# Nanobody replacements at a helix and strand of an SseB domain protein

An arginine projects from a helix of the target, an SseB protein N-terminal domain-containing protein from Pseudonocardiales. Glutamates and a histidine share that helix, and a nearby strand presents a phenylalanine.

Target sequence: MEDRPVIPPMVYLACDSVDGDDFIVHVRATKDDERAVFVYSAYDRLLNCCGPHQRWVVLPTRNLERVAEHVHFDMILIDIEMPEELRRKAA

Starting nanobody: QVQLQESGGGLVQAGGSLRLSCAASGSISKIFDMGWYRQAPGKQRELVAHSLAGGFKMYADSVKGRFTISRDNAKNTVYLQMNSLKPEDTAVYYCNALEELGPDDSADYWGQGTQVTVSS

Predicted starting complex, target first:
Amino acid sequence: MEDRPVIPPMVYLACDSVDGDDFIVHVRATKDDERAVFVYSAYDRLLNCCGPHQRWVVLPTRNLERVAEHVHFDMILIDIEMPEELRRKAA
Amino acid sequence: QVQLQESGGGLVQAGGSLRLSCAASGSISKIFDMGWYRQAPGKQRELVAHSLAGGFKMYADSVKGRFTISRDNAKNTVYLQMNSLKPEDTAVYYCNALEELGPDDSADYWGQGTQVTVSS
Repeated sequence: MEDRPVIPPMVYLACDSVDGDDFIVHVRATKDDERAVFVYSAYDRLLNCCGPHQRWVVLPTRNLERVAEHVHFDMILIDIEMPEELRRKAA
Repeated sequence: QVQLQESGGGLVQAGGSLRLSCAASGSISKIFDMGWYRQAPGKQRELVAHSLAGGFKMYADSVKGRFTISRDNAKNTVYLQMNSLKPEDTAVYYCNALEELGPDDSADYWGQGTQVTVSS
């Protein structure tokens, strides 16, 4: 069996802010001092995992390589539930 | 198959501005993203900015608020407007483009670089 599942060509990248064509990626430090970013395969997945106030951008999956050049992170979490205490609250 | 040509570099006083251009030419299929890097003497090449395929832009922290990347997709050209220049911005600036050749196939291209020198 191939070791790579089918990854959608576009992903929802969780952000701390989005303003026009500018965005700030949400980065989470784990307990092991590793930094993670959160991506979601579909909008309903993002909504269920992060709640209705989470900001996001849709990017081609290939662009995650460019994101990694700008933002330090060690891992990408795909379709992982955002812990309740970390979820964005209403503005 | 793709050639990148930078222009617009030069000598400028601190606080001044420059606008770099980079045009892609040759056998062009689809340019996925374009960006700018720079390399100062004795240092590693570092990221400056990217214009992503979805129209989003990203900047290195050291240039955020001072530099603006823009792209003319019809001309396969990327620009870097550099304002409030500092001596620390002195470097050779390189254009980069990623060409999409297929679903799992792409090629990186680099320009020859253009010198930017900011005097105090």

Numbering is sequential along each chain and follows no antibody scheme. All structures were computed, and every effect on binding was judged from a model's assessment of the interface, without measurement.

The arginine, target Arg66, initially formed salt bridges with binder Asp33 and Asp108, while the binder's CDR2 loop covered target Phe23. Each trial modified the reference, the best design so far, and was carried forward only if it improved on it. Below, replaced residues belong to the binder and their contact partners to the target.

## Trial 1: valine in place of Leu52, serine in place of Asn96

Leu52 in CDR2 lay against target Phe23, Leu59, Asn63 and Arg66, and Asn96 in CDR3 hydrogen-bonded to Arg66. The variant was much less likely to bind, by the model. No reliable pose emerged, so the idea that the shorter side chains fell short of their partners remained an inference.

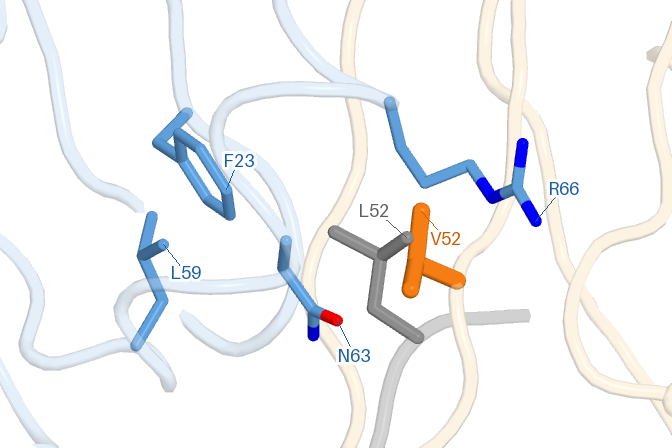
Valine in place of Leu52, with the old side chain gray, the new one orange, and target Phe23, Leu59, Asn63 and Arg66 blue. In every panel, a dashed line is a polar contact in that particular model; the text follows the consensus of the predictions, so the two can differ.

## Trial 2: glutamate in place of Leu52, threonine in place of Gly102

Leu52 occupied that partly nonpolar patch, and the backbone of Gly102 in CDR3 hydrogen-bonded to target Arg62. The replacements were expected to reduce affinity sharply. The binder could not be placed with confidence, perhaps because burying a carboxylate beside target Phe23 was costly.

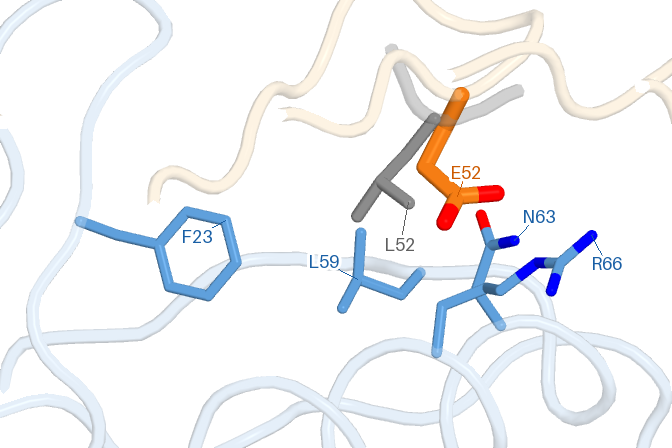
Glutamate in place of Leu52, overlaid on the reference pose near target Phe23 and Arg66.

## Trial 3: isoleucine in place of Phe32, histidine in place of Asp108

Phe32 in CDR1 rested on target Pro60 and Arg62, while Asp108 in CDR3 paired with Arg66. This design was expected to be a stronger binder and became the reference. Ile32 only grazed the target, His108 hydrogen-bonded to Glu65, and binder His50 gained a hydrogen bond to Arg66. Removing an acid near the helix's glutamates may have helped, although neither replacement was tested alone.

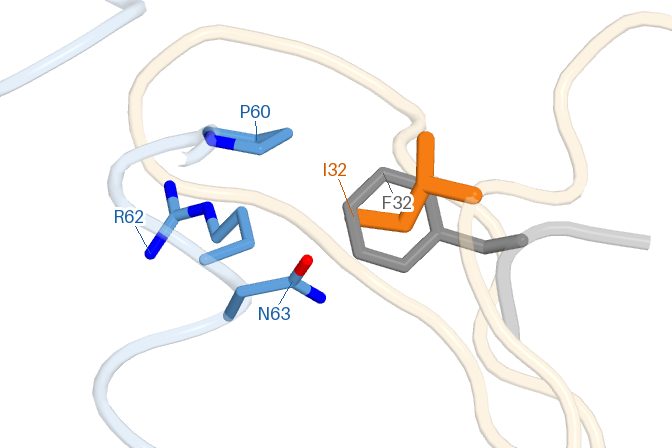
Isoleucine in place of Phe32, beside target Pro60, Arg62 and Asn63.

## Trial 4: leucine in place of Met58, threonine in place of Ser106

Met58 in CDR2 nestled against target Phe23, Val67 and His70, and Ser106 in CDR3 brushed Arg62 and Glu65. A much weaker binder was predicted. Leu58 kept the same partners and Thr106 leaned on Arg62, so the contacts did not explain the loss.

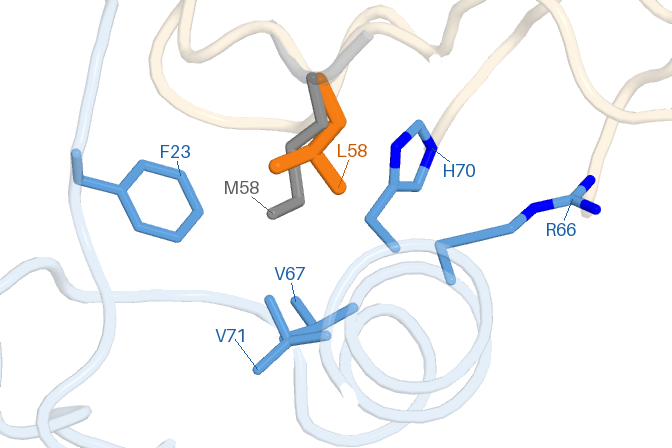
Leucine in place of Met58, among target Phe23, Val67 and His70.

## Trial 5: proline in place of Ala53, valine in place of Leu98

Ala53 in CDR2 touched target Pro60 and made a backbone hydrogen bond to Asn63. Leu98 in CDR3 lay on Arg62 and Glu65. The pair was expected to enhance affinity and was carried into the new reference.

The pose shifted. Pro53 kept the Asn63 bond and met Arg66, while Val98 reached Glu69. Binder Asp33 and Tyr37 gave up earlier hydrogen bonds and bonded to target His70. Proline may have stiffened CDR2, but its contribution could not be separated from valine's.

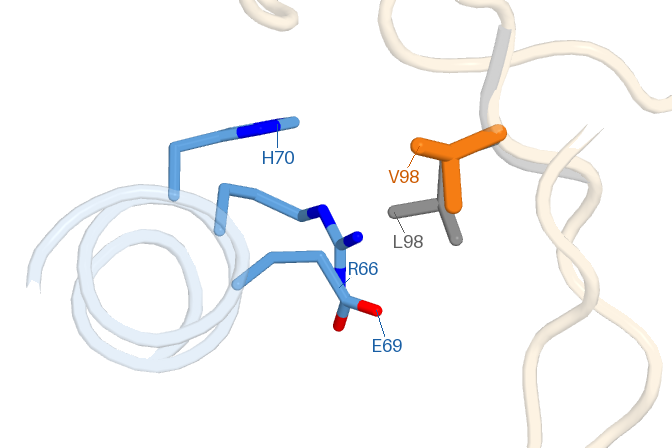
Valine in place of Leu98, near target Arg66, Glu69 and His70, with the old binder overlaid on the new pose.

## Trial 6: leucine in place of Phe56, tyrosine in place of Asp104

Phe56 in CDR2 spanned target Phe23, Val58, Leu59 and Pro60, and Asp104 in CDR3 sat near the similarly charged Glu65. By the model, binding became far less likely. Leu56 touched Phe23 and Val57, Tyr104 scarcely reached Glu65, and binder Pro53 lost its Asn63 bond. Lost aromatic packing plausibly outweighed any relief of repulsion.

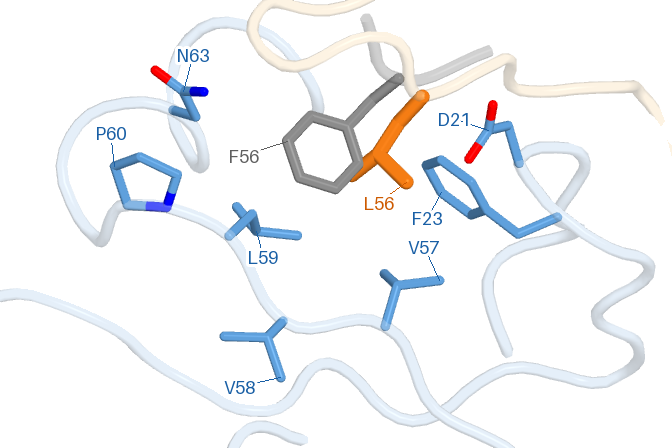
Leucine in place of Phe56, near target Phe23, Val57 and Pro60.

## Trial 7: leucine in place of both Phe56 and Met58

Phe56 covered that nonpolar patch, while Met58 contacted target Phe23, Val25, Val67, His70 and Val71. The design was expected to be a weaker binder. Leu56 met Leu13 and Phe23, Leu58 lost Phe23 and Val71, and backbone bonds to Asn63 and Asp21 disappeared. New CDR2 contacts elsewhere apparently did not compensate.

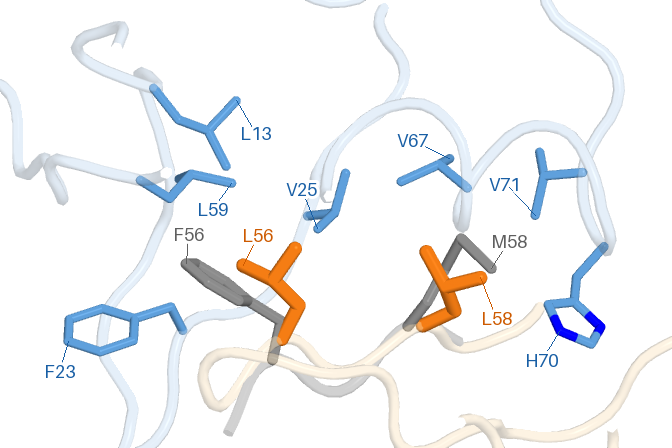
Leucines in place of Phe56 and Met58, near target Leu13, Phe23 and Val67, with the old binder overlaid on the new pose.

## Trial 8: leucine in place of Met58, threonine in place of Ser106

In the current reference, Met58 lay between target Phe23 and the helix, and Ser106 hydrogen-bonded to Glu69. Predicted affinity was essentially unchanged, and the reference stood. Leu58 touched Phe23 and Val71, and Thr106 preserved the Glu69 bond. The contrast with trial 4 suggested that tolerance for this pair depended on the surrounding sequence and pose.

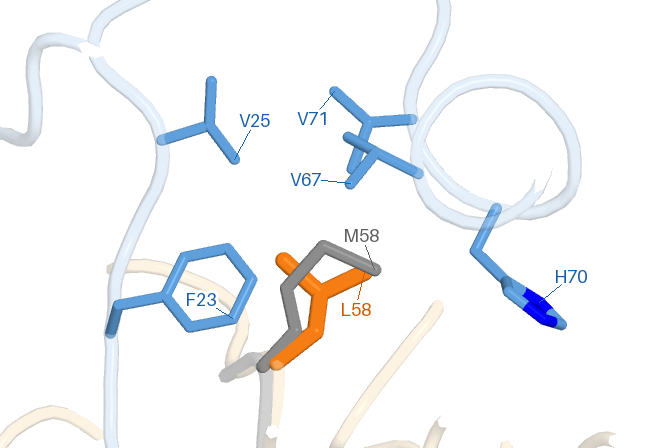
Leucine in place of Met58, among target Phe23, Val25 and Val71.

## Trial 9: tyrosine in place of Leu52, phenylalanine in place of Val98

Leu52 rested against target Arg66, and Val98 against Glu69. The replacements were expected to reduce affinity greatly. No dependable pose was found, possibly because the rings crowded the helix.

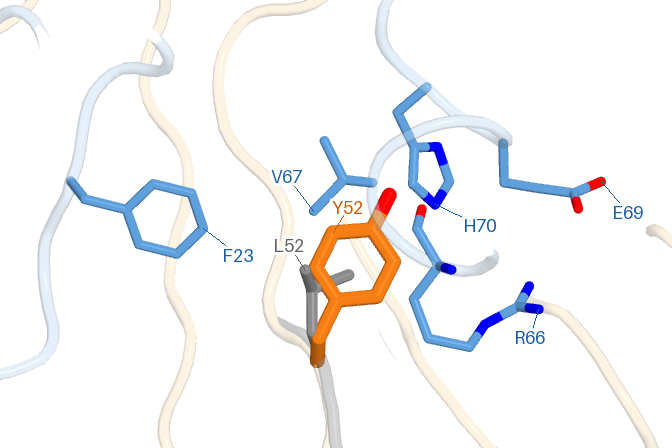
Tyrosine in place of Leu52, overlaid on the reference pose near target Phe23, Arg66 and His70.

## Trial 10: arginine in place of Asp33, lysine in place of Met58

Asp33 in CDR1 paired with target Arg66 and hydrogen-bonded to His70, while Met58 sat among largely nonpolar partners. The variant was far less likely to bind, by the model. It docked differently, with Arg33 forming a salt bridge to Glu34 and Lys58 to Asp74. Positive charges probably suited neither Arg66 nor the nonpolar surface.

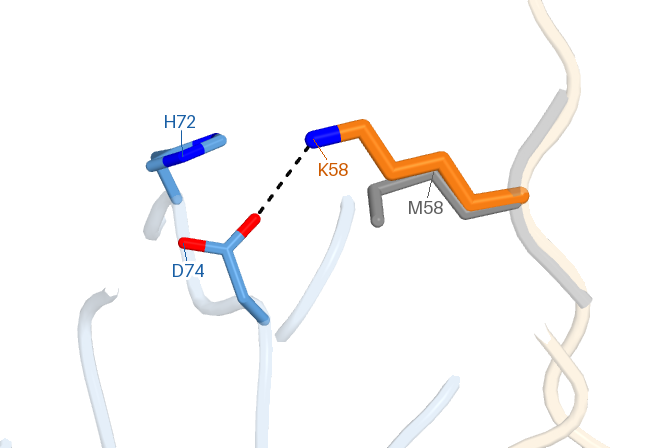
Lysine in place of Met58, near target His72 and Asp74, with the old binder overlaid on the new pose.

## Trial 11: methionine in place of Phe56, phenylalanine in place of Tyr59

Phe56 reached from target Phe23 to Pro60. Tyr59 in CDR2 touched Asp22 and shared a backbone hydrogen bond with Phe23. A weaker binder was expected. Phe59 retained those contacts, whereas Met56 touched Phe23, Val57 and Leu59 but lost Val58 and Pro60. The bond to Asn63 also vanished, making position 56 the likelier cause.

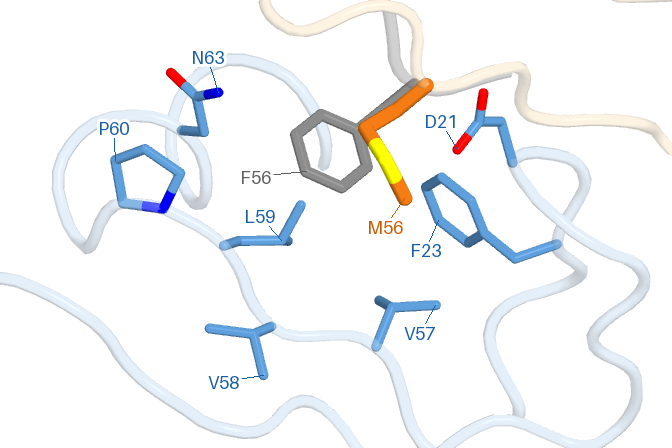
Methionine in place of Phe56, near target Phe23, Val57 and Leu59.

## Trial 12: glycine in place of both Pro53 and Ser106

Pro53 engaged target Asn63 and Arg66, and Ser106 bonded to Glu69. Modelled binding became much less likely, and the pose was uncertain. Glycine adds backbone freedom, which may have loosened both loops.

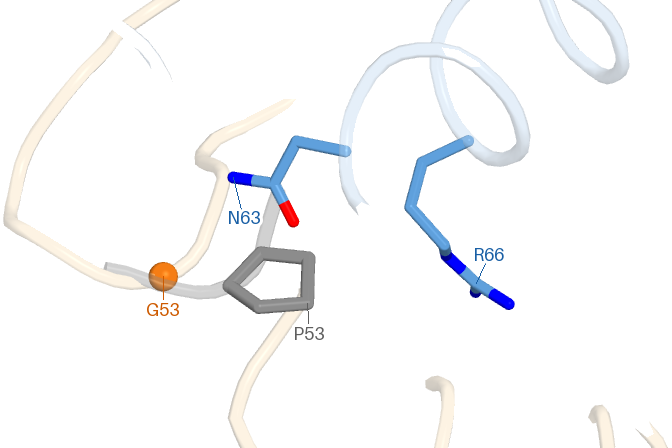
Glycine in place of Pro53, beside target Asn63 and Arg66.

## Trial 13: arginine in place of Lys57, aspartate in place of His108

Lys57 in CDR2 touched target Asp22 and bonded backbone to backbone with Asp21 and Phe23. His108 now hydrogen-bonded to Glu69. The pair was expected to reduce affinity substantially. Arg57 kept its contacts and added a salt bridge to Asp22, but Asp108 brought negative charge close to Glu69, the more plausible source of harm.

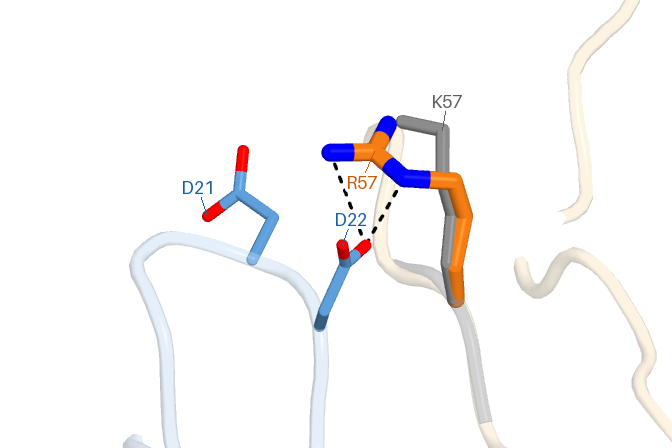
Arginine in place of Lys57, beside target Asp21 and Asp22.

## Trial 14: tyrosine in place of Asp33, valine in place of Phe56

Asp33 held target Arg66 and His70, and Phe56 covered Phe23 and its neighbors. This design was expected to be a far weaker binder. It had no trustworthy pose, perhaps because charge pairing and aromatic packing were removed together.

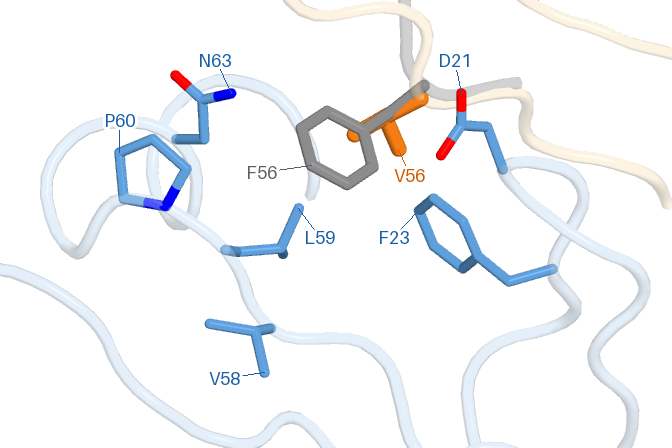
Valine in place of Phe56, overlaid on the reference pose near target Phe23, Leu59 and Pro60.

## Trial 15: alanine in place of Phe56, arginine in place of Lys57

Phe56 lay across the nonpolar patch, and Lys57 ran alongside target Asp21 to Phe23. The variant was less likely to bind, by the model. Ala56 reached only Phe23, and the salt bridge from Arg57 to Asp22 apparently failed to offset the missing ring.

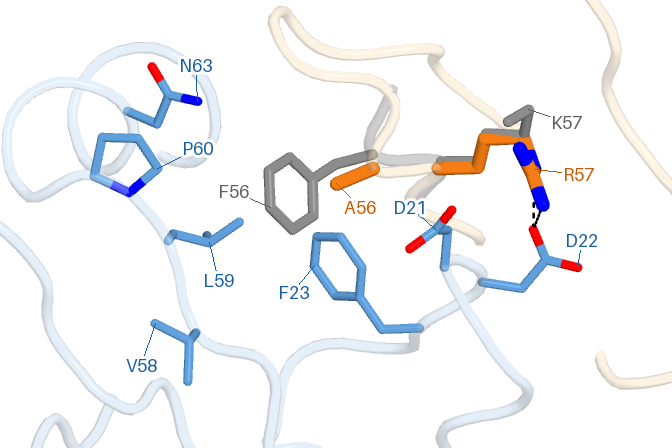
Alanine in place of Phe56 and arginine in place of Lys57, near target Asp22 and Phe23.

## Trial 16: lysine in place of Gly55, glutamine in place of His108

Gly55 in CDR2 skimmed target Asp21, while His108 rested on and bonded to Glu69. A large reduction in affinity was predicted. Lys55 still only skimmed Asp21, Gln108 hardly met Glu69 and His70, and binder Asp33 lost its bonds to Arg66 and His70. A weakened polar network along the helix was a likely reason.

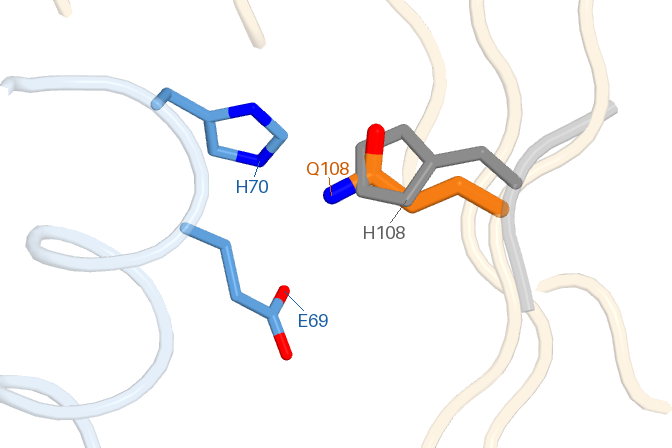
Glutamine in place of His108, beside target Glu69 and His70.

## Trial 17: arginine in place of Gly55, glutamate in place of Lys57

Gly55 lightly touched target Asp21, and Lys57 lay against Asp22. The result was expected to be a much weaker binder, with no secure placement. Glutamate may have repelled the aspartates, or the loop may have needed glycine's backbone geometry.

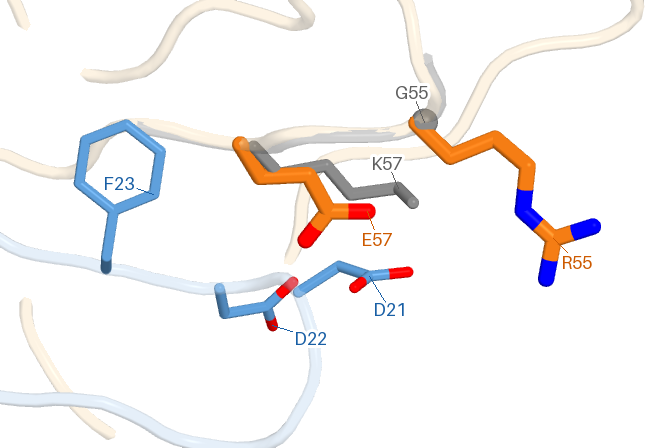
Arginine in place of Gly55 and glutamate in place of Lys57, overlaid on the reference pose near target Asp21, Asp22 and Phe23.

## Trial 18: glutamine in place of Asp33, leucine in place of Lys57

Asp33 paired with target Arg66, and Lys57 contacted Asp22. By the model, this variant was far less likely to bind. Its pose was unresolved, though losing complementary charge at both the helix and the strand offered a possible explanation.

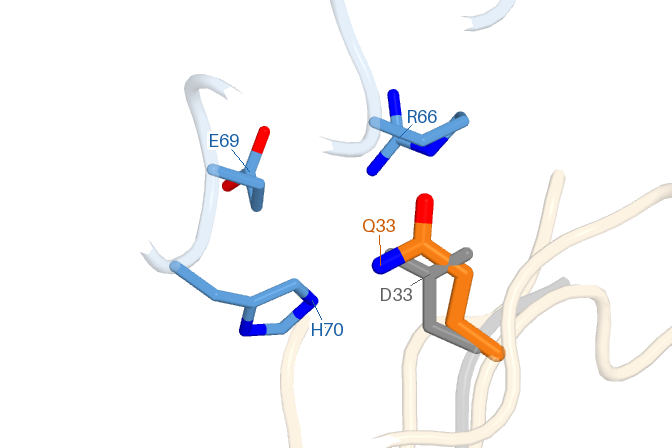
Glutamine in place of Asp33, overlaid on the reference pose near target Arg66, Glu69 and His70.

## The final design and what the target favored

The best design came from trial 5 and carried Ile32, Pro53, Val98 and His108. It was expected to be a much stronger binder than the start, with moderate confidence in its modelled interface.

Final sequence: QVQLQESGGGLVQAGGSLRLSCAASGSISKIIDMGWYRQAPGKQRELVAHSLPGGFKMYADSVKGRFTISRDNAKNTVYLQMNSLKPEDTAVYYCNAVEELGPDDSAHYWGQGTQVTVSS

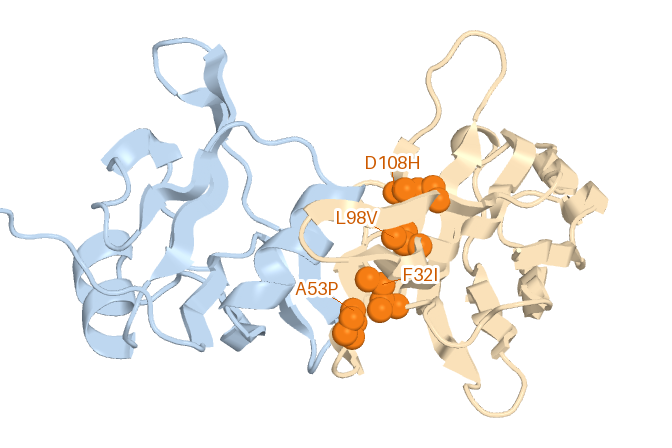
The final complex, with the target pale blue, the binder pale orange and side chains that differ from the start as orange spheres.

Along the target's helix, the predictions favored an acid at binder position 33, facing Arg66 and His70, and hydrogen-bonding side chains facing Glu69: histidine at 108 and a small hydroxyl at 106. Binder Ile32, Leu52, Pro53 and Val98 supplied aliphatic packing, although the gains came in pairs and could not be assigned singly.

Around target Phe23, they favored an aromatic ring at binder position 56 and methionine at 58, where leucine was tolerated in only one setting. Binder positions 57 and 59 paired their backbones with the target's, and a positive side chain at 57 appeared to suit Asp22.

Designs scored poorly when they resized or charged binder Leu52, replaced Asp33, Gly55 or Phe56, put glycines at 53 and 106, or placed acids at 57 or 108. Overall, the predictions favored a well-packed CDR2 over target Phe23, with complementary charge at Arg66 and no acid facing Glu69.